Designing an antibody Fv against a bacterial YlxR domain-containing protein

The target is a bacterial YlxR domain-containing protein with this sequence: MLYTADMSKKKASPTERRDALLAEMASLRGLLNGSLVQRYSTCSRKNCACHTGERHGPRLYLAATGAGGQRQTYVPAACAARAAEGVAQGRRLRAIVREVTALNLRLLREAAEEAGRG

The starting Fv, numbered sequentially along each chain, is: VH: QVQLVQSGAEVKKPGSSVKVSCKASGGTFSKYPISWVRQAPGQGLEWMGGILSSVGLINYAQKFQGRVTITADESTSTAYMELSSLRSEDTAVYYCAREGSYKEGGKPSPQNALDIWGQGTTVTVSS VL: QSALTQPASVSASPGQSITISCTGTSSDIGPYNPVSWYQQHPGKAPKLLIFDDSKRASGVSHRFSGSKSGNTASLTISGLQAEDEADYYCASFQSLFDYVFGTGTKVTVL

Folding the sequences together gives this model.
Amino acid sequence: MLYTADMSKKKASPTERRDALLAEMASLRGLLNGSLVQRYSTCSRKNCACHTGERHGPRLYLAATGAGGQRQTYVPAACAARAAEGVAQGRRLRAIVREVTALNLRLLREAAEEAGRG
Amino acid sequence: QVQLVQSGAEVKKPGSSVKVSCKASGGTFSKYPISWVRQAPGQGLEWMGGILSSVGLINYAQKFQGRVTITADESTSTAYMELSSLRSEDTAVYYCAREGSYKEGGKPSPQNALDIWGQGTTVTVSS
Amino acid sequence: QSALTQPASVSASPGQSITISCTGTSSDIGPYNPVSWYQQHPGKAPKLLIFDDSKRASGVSHRFSGSKSGNTASLTISGLQAEDEADYYCASFQSLFDYVFGTGTKVTVL
Repeated sequence: MLYTADMSKKKASPTERRDALLAEMASLRGLLNGSLVQRYSTCSRKNCACHTGERHGPRLYLAATGAGGQRQTYVPAACAARAAEGVAQGRRLRAIVREVTALNLRLLREAAEEAGRG
Repeated sequence: QVQLVQSGAEVKKPGSSVKVSCKASGGTFSKYPISWVRQAPGQGLEWMGGILSSVGLINYAQKFQGRVTITADESTSTAYMELSSLRSEDTAVYYCAREGSYKEGGKPSPQNALDIWGQGTTVTVSS
Repeated sequence: QSALTQPASVSASPGQSITISCTGTSSDIGPYNPVSWYQQHPGKAPKLLIFDDSKRASGVSHRFSGSKSGNTASLTISGLQAEDEADYYCASFQSLFDYVFGTGTKVTVL
């Protein structure tokens, strides 16, 4: 009885996979390294309840990570879709870096083994 | 106070589509993100995508990109998730869930978590 | 793509304490990735227990506590009771409506 299928032939080589990922990285023209978050705020009207009670919002901000803390930049509604796409591209960038690193570590190990054999 | 009520169970054939509704009551609908999360029998929770309708933002998990469509109708406070090209592996309970808020130092802050959940909609895909 | 890693199951006797781990990469769980925890009884929707790493949701017993250190979040249930027998999930907030769930932990009360 036949019990297994060989799926190995569907995969690109490590170098082919790496090259495809690097090409994809170059296509992330609008990347933003951060995340979208919501914040509540007050408005400029002096008599608005947001100064003493319920704040306006929530509004969108781009939060940049790392750098000794988090900085938040207001994202107007007209820019929301562009910011969201940029953040998605930033997330994709981080995933690509991880996978390319894993592929290059595999290639480095294979090269070291071949060199050790002589 | 805020409740999410989902449409009823569905039985579907492979290759068809299903559209699940999620009606919000008791609160402002469009200012809060709505997420869709599914759970296959005996399996864990899997985030599918979400919408923030006040600014027209939609995000999909990569796994479902191209098969899932998330929409909202603000006039009825209802979000929708449509999954196309159904397969038996899509048999699951589909939940909608809303992000919540809390008070921090007397002022509202987002929880960045799914606080309010619908009751779930069972979708069975069988031939 | 990559779920957060949780133990498949944990069990203990009533009155004991248990801790459930939730481990991710530095990009999945870090200082600016708030972690939340959910309890799910069979046939029920998940219920939020903990958000922002350590804050209890409204109405949640003080027996539940959360923490985060490095790339690992933890949920501790003290004074274990029969109703705590359920599945538990962590989730990491990546961005607005963008979550990564853990693999889930079945808690059994002996």

Every structure and binding outcome described here is a computational prediction, not a measurement.

The first design puts serine in place of VH Pro110 and leucine in place of VL Phe97, and it is predicted to bind better. The proline rested against target Gln38 and Tyr40, whereas the serine hydroxyl hydrogen-bonds to the Gln38 backbone. VH Lys31 also trades its bond to target Gln38 for bonds to Tyr40 and Arg55. Neither residue at VL 97 makes steady contact, so the serine is the likelier contributor, though it is not tested alone. This design becomes the template for further mutations.

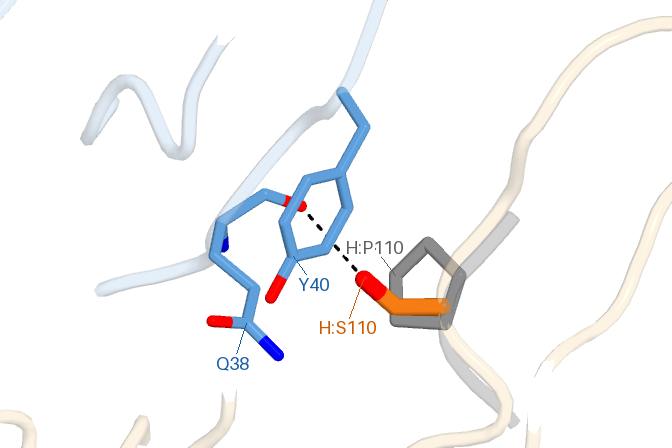
Serine in place of VH Pro110 near target Gln38 and Tyr40, with the old side chain gray, the new one orange and target residues blue. Each close-up shows one of several predicted models, with close polar atoms joined by dashes; the description keeps to bonds found in a majority of the models.

With lysine in place of VH Ser109 and glutamine in place of VL Ser95, predicted binding is about the same. The longer glutamine reaches target Ala84 and Val87, bonding to the backbone of Ala84 instead of Leu36. Position 109 loses its backbone hydrogen bond to target Arg55. Gains and losses may cancel, and the template stays.

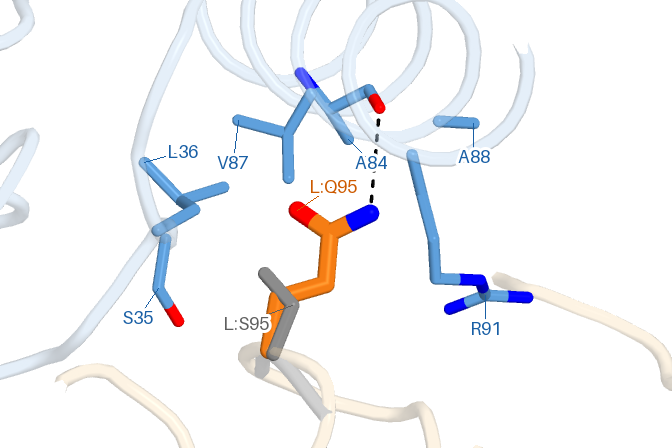
Glutamine in place of VL Ser95, with target Ser35, Leu36, Ala84 and Val87.

Asparagine in place of VH Lys31, together with glutamate in place of VL Tyr32, has little predicted effect. Position 31 loses its bond to target Arg55 but keeps the one to Tyr40, which uses the binder's main chain and needs no particular side chain. The glutamate hydrogen-bonds to target Thr65 but gives up the tyrosine's contact with Gln70. Neither mutation is kept.

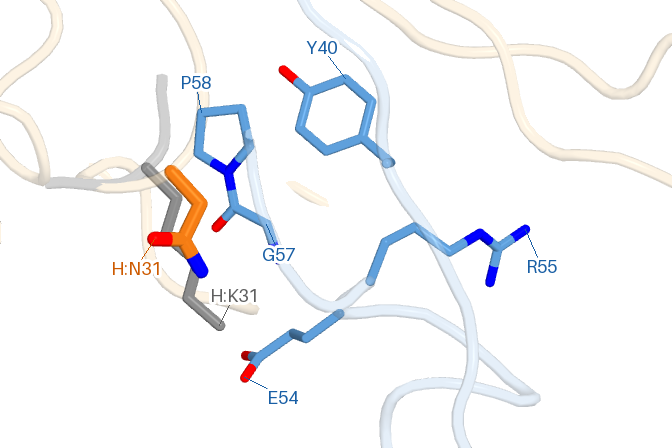
Asparagine in place of VH Lys31, with target Tyr40, Arg55, Gly57 and Pro58.

Arginine in place of VH Pro33 and isoleucine in place of VH Pro108 are together predicted to impair binding. The arginine hydrogen-bonds to target Gln38, which the proline simply touched, and residue 108, no longer a proline, forms a main-chain bond with target Tyr40. However, VH Leu52 loses target Pro58, and VH Ser110 loses its bond to Gln38. A long, charged side chain may fit poorly at position 33. The template is retained.

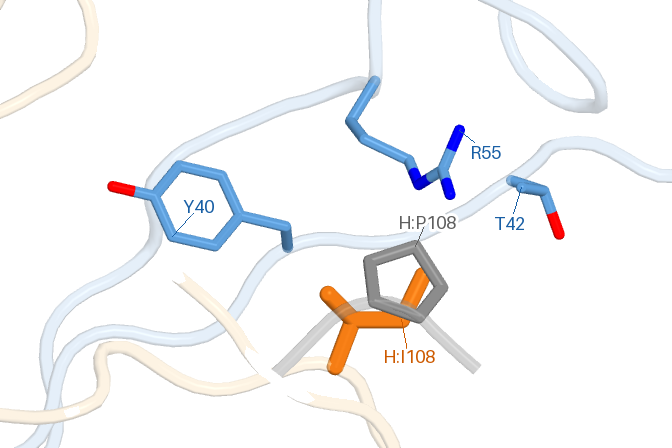
Isoleucine in place of VH Pro108, with target Tyr40, Thr42 and Arg55.

The next design has phenylalanine in place of VH Pro33 and alanine in place of VH Val55. The predicted effect is strongly negative, and the model finds no reliable binding arrangement, so new contacts cannot be read. In the template, which stands, the valine covers target Leu60 and Ala77. Shortening it may sacrifice hydrophobic contact, while an aromatic ring at 33 may crowd target Gln38.

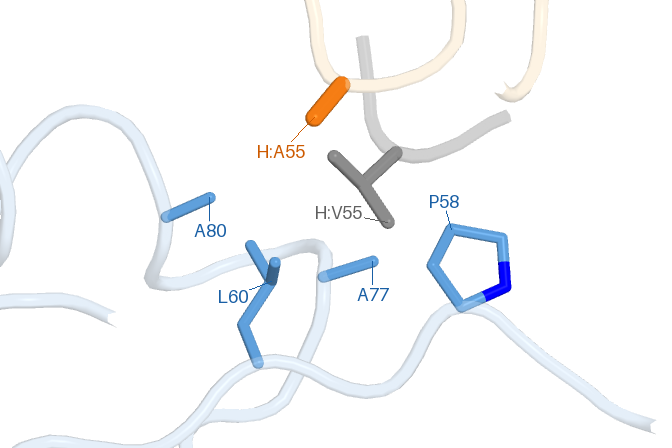
Alanine in place of VH Val55, with target Pro58, Leu60, Ala77 and Ala80.

Serine in place of VH Leu52, paired with tyrosine in place of VH Lys103, is predicted to boost binding. The leucine lay against target Pro58. The small, polar serine instead hydrogen-bonds to Gln38, and VH Ser54 takes over the Pro58 contact. Lys103 had no steady partner, but the tyrosine lies against target Arg55, a plausibly better match than a second positive charge. This becomes the template.

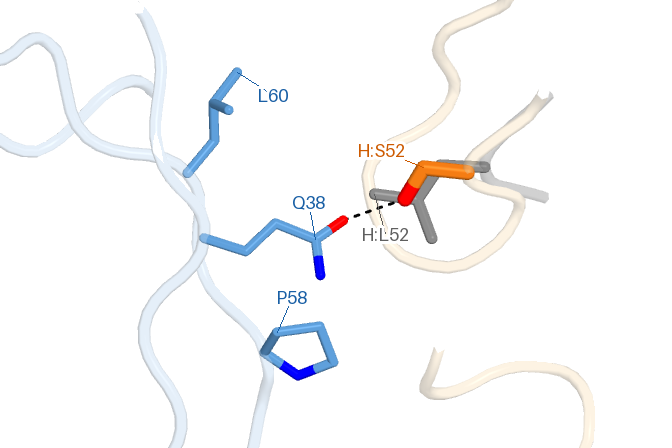
Serine in place of VH Leu52, with target Gln38, Pro58 and Leu60.

Putting leucine back in place of VH Ser52, along with leucine in place of VL Asp98, leaves predicted binding essentially level. Position 52 exchanges its bond to target Gln38 for contact with Pro58. Position 98 loses a salt bridge to target Arg91 but still touches that side chain. Either both changes are mild or they offset each other, and the template is unchanged.

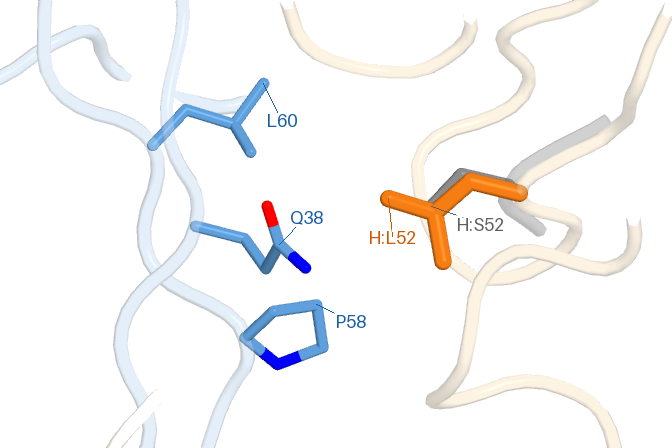
Leucine in place of VH Ser52, with target Gln38, Pro58 and Leu60.

A design with tyrosine in place of VH Pro108 and valine in place of VL Ser95 is predicted to bind about as well as the template. The tyrosine adds a main-chain bond with target Tyr40. The valine leaves target Ser35 and Leu36 for the largely nonpolar helical surface of Ala84, Val87, Ala88 and Arg91. The Fv shifts, and VH Lys31, Pro33 and Tyr103 lose contacts, perhaps cancelling the gains. Both mutations are set aside.

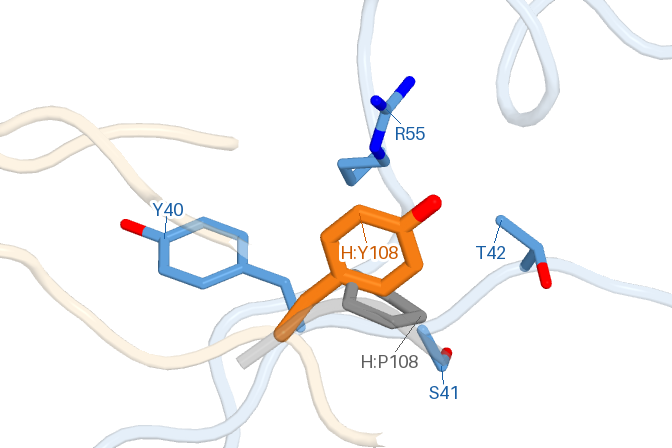
Tyrosine in place of VH Pro108, with target Tyr40, Ser41, Thr42 and Arg55.

Arginine in place of VL Tyr32 and leucine in place of VL Ser95 are predicted to destabilize the complex severely. The tyrosine's contacts with target Thr65 and Gln70 vanish, and the arginine sits near target Arg94, where like charges should repel. The leucine touches only target Ala88, losing the serine's bond to Leu36, and the Fv moves. Since designs with glutamine or valine at 95 held level, repulsion is a reasonable suspect, but the effects are not separated. The template stays.

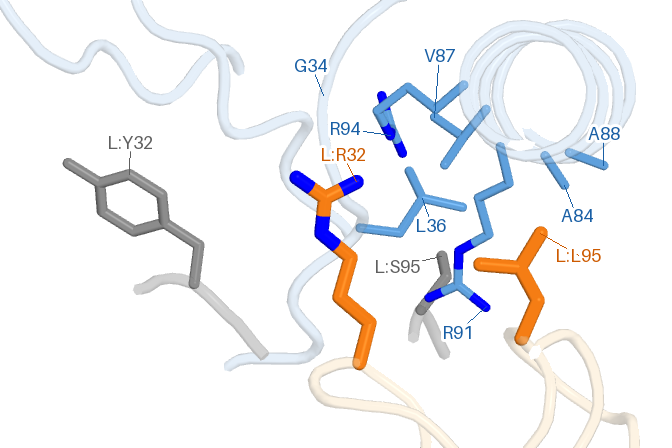
Arginine in place of VL Tyr32 and leucine in place of VL Ser95, with target Leu36, Ala88, Arg91 and Arg94.

With tyrosine in place of VL Asp28 and tryptophan in place of VL Gln94, the predicted effect is neutral. Both rings lie against target Arg91, and the tryptophan's backbone bonds to Ser35. Aromatic contact may compensate for the aspartate's lost salt bridge to Arg91, but neither mutation is carried forward.

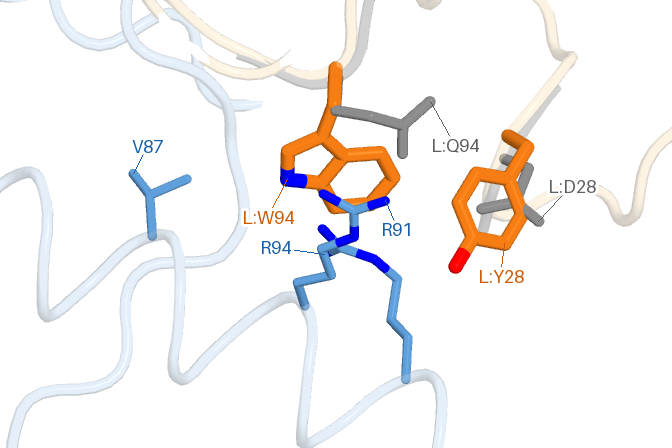
Tyrosine in place of VL Asp28 and tryptophan in place of VL Gln94, with target Val87, Arg91 and Arg94.

Isoleucine in place of VH Ser52, combined with arginine in place of VH Tyr103, hardly alters predicted binding. The isoleucine only grazes target Gln38 and Pro58. The arginine bonds to the backbone of target Cys50 but brings positive charge near Arg55. New hydrogen bonds from VH Tyr32 and Tyr102 to Arg55 may make up the difference. The template is kept.

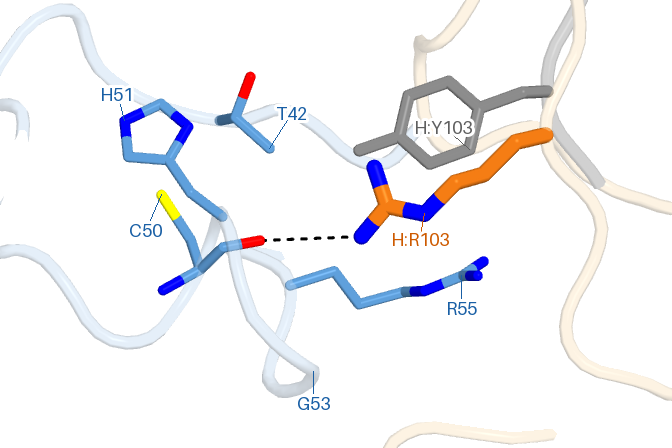
Arginine in place of VH Tyr103, with target Cys50, His51 and Arg55.

Threonine in place of VH Ser101 and leucine in place of VH Pro108 give no clear change in predicted binding. Both still touch target Tyr40, although the leucine lacks the proline's contacts with Ser41 and Arg55. This edge of the interface appears tolerant, and the template stands.

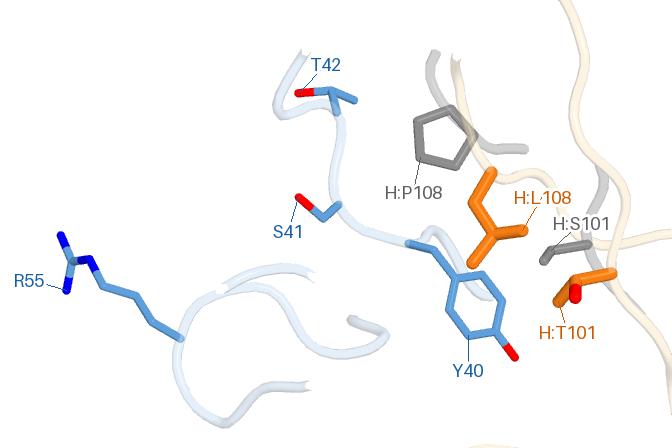
Threonine in place of VH Ser101 and leucine in place of VH Pro108, with target Tyr40, Ser41 and Arg55.

Glutamine in place of VH Asn112 and leucine in place of VL Asp98 are predicted to improve binding. The glutamine just reaches target Val37, where the asparagine had no steady contact. The leucine again replaces a salt bridge with nonpolar contact against target Arg91, and VH Ser110 loses its hydrogen bond. These contacts do not readily explain the gain. The design becomes the template.

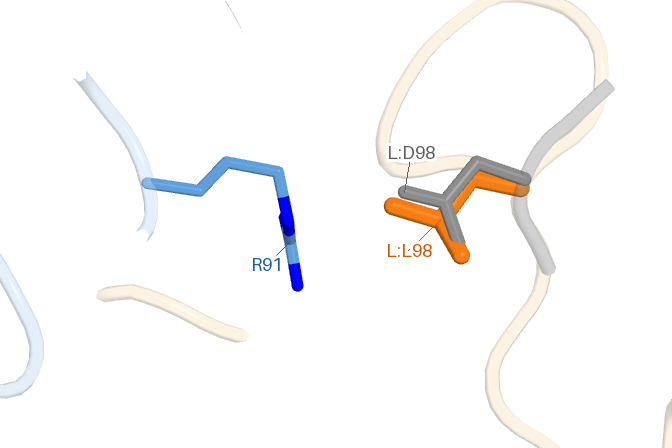
Leucine in place of VL Asp98, with target Arg91.

Isoleucine in place of VH Lys31, with proline in place of VH Ser53, leaves predicted binding much as it was. The isoleucine loses the lysine's bonds to the target Arg55 and Gly57 backbone, but it retains the main-chain bond to Tyr40 and the contact with Pro58, which may be what matters here. Position 53 has no steady contact in either form. Neither mutation is adopted.

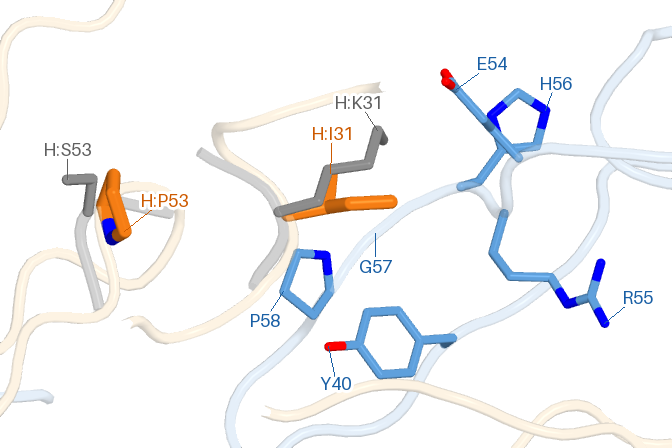
Isoleucine in place of VH Lys31 and proline in place of VH Ser53, with target Tyr40, Arg55, Gly57 and Pro58.

The best design therefore carries VH Ser52, Tyr103, Ser110 and Gln112 with VL Leu97 and Leu98. It is predicted to bind far better than the starting Fv, with moderate confidence in the modelled interface. Its sequence is: VH: QVQLVQSGAEVKKPGSSVKVSCKASGGTFSKYPISWVRQAPGQGLEWMGGISSSVGLINYAQKFQGRVTITADESTSTAYMELSSLRSEDTAVYYCAREGSYYEGGKPSSQQALDIWGQGTTVTVSS VL: QSALTQPASVSASPGQSITISCTGTSSDIGPYNPVSWYQQHPGKAPKLLIFDDSKRASGVSHRFSGSKSGNTASLTISGLQAEDEADYYCASFQSLLLYVFGTGTKVTVL

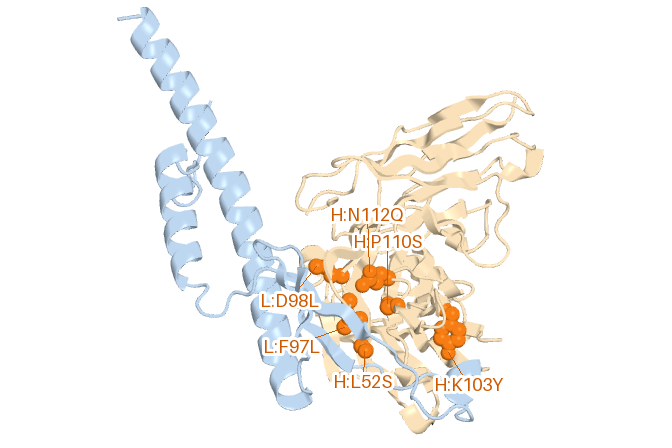
The final complex, with the target pale blue, the Fv pale orange and side chains that differ from the start as orange spheres.

The predictions favor a binder that follows the target from Ser35 to Tyr40, with main-chain hydrogen bonds from VL 96 to Leu36 and from VH 31 to Tyr40. Around target Gln38 they favor compact residues: proline at VH 33 and serine at VH 52 and 110, although neither serine is shown to be essential. Nonpolar VH Val55 and Leu57 cover target Leu60, Ala80 and Ala84. The target's arginines accept uncharged partners, with VH Tyr103 against Arg55 and VL Leu98 against Arg91, while VH 31 and 108 tolerate varied side chains. The changes to avoid, each seen only as half of a pair, are bulky residues at VH 33, alanine at VH 55, leucine at VL 95 and a positive charge at VL 32 near target Arg94.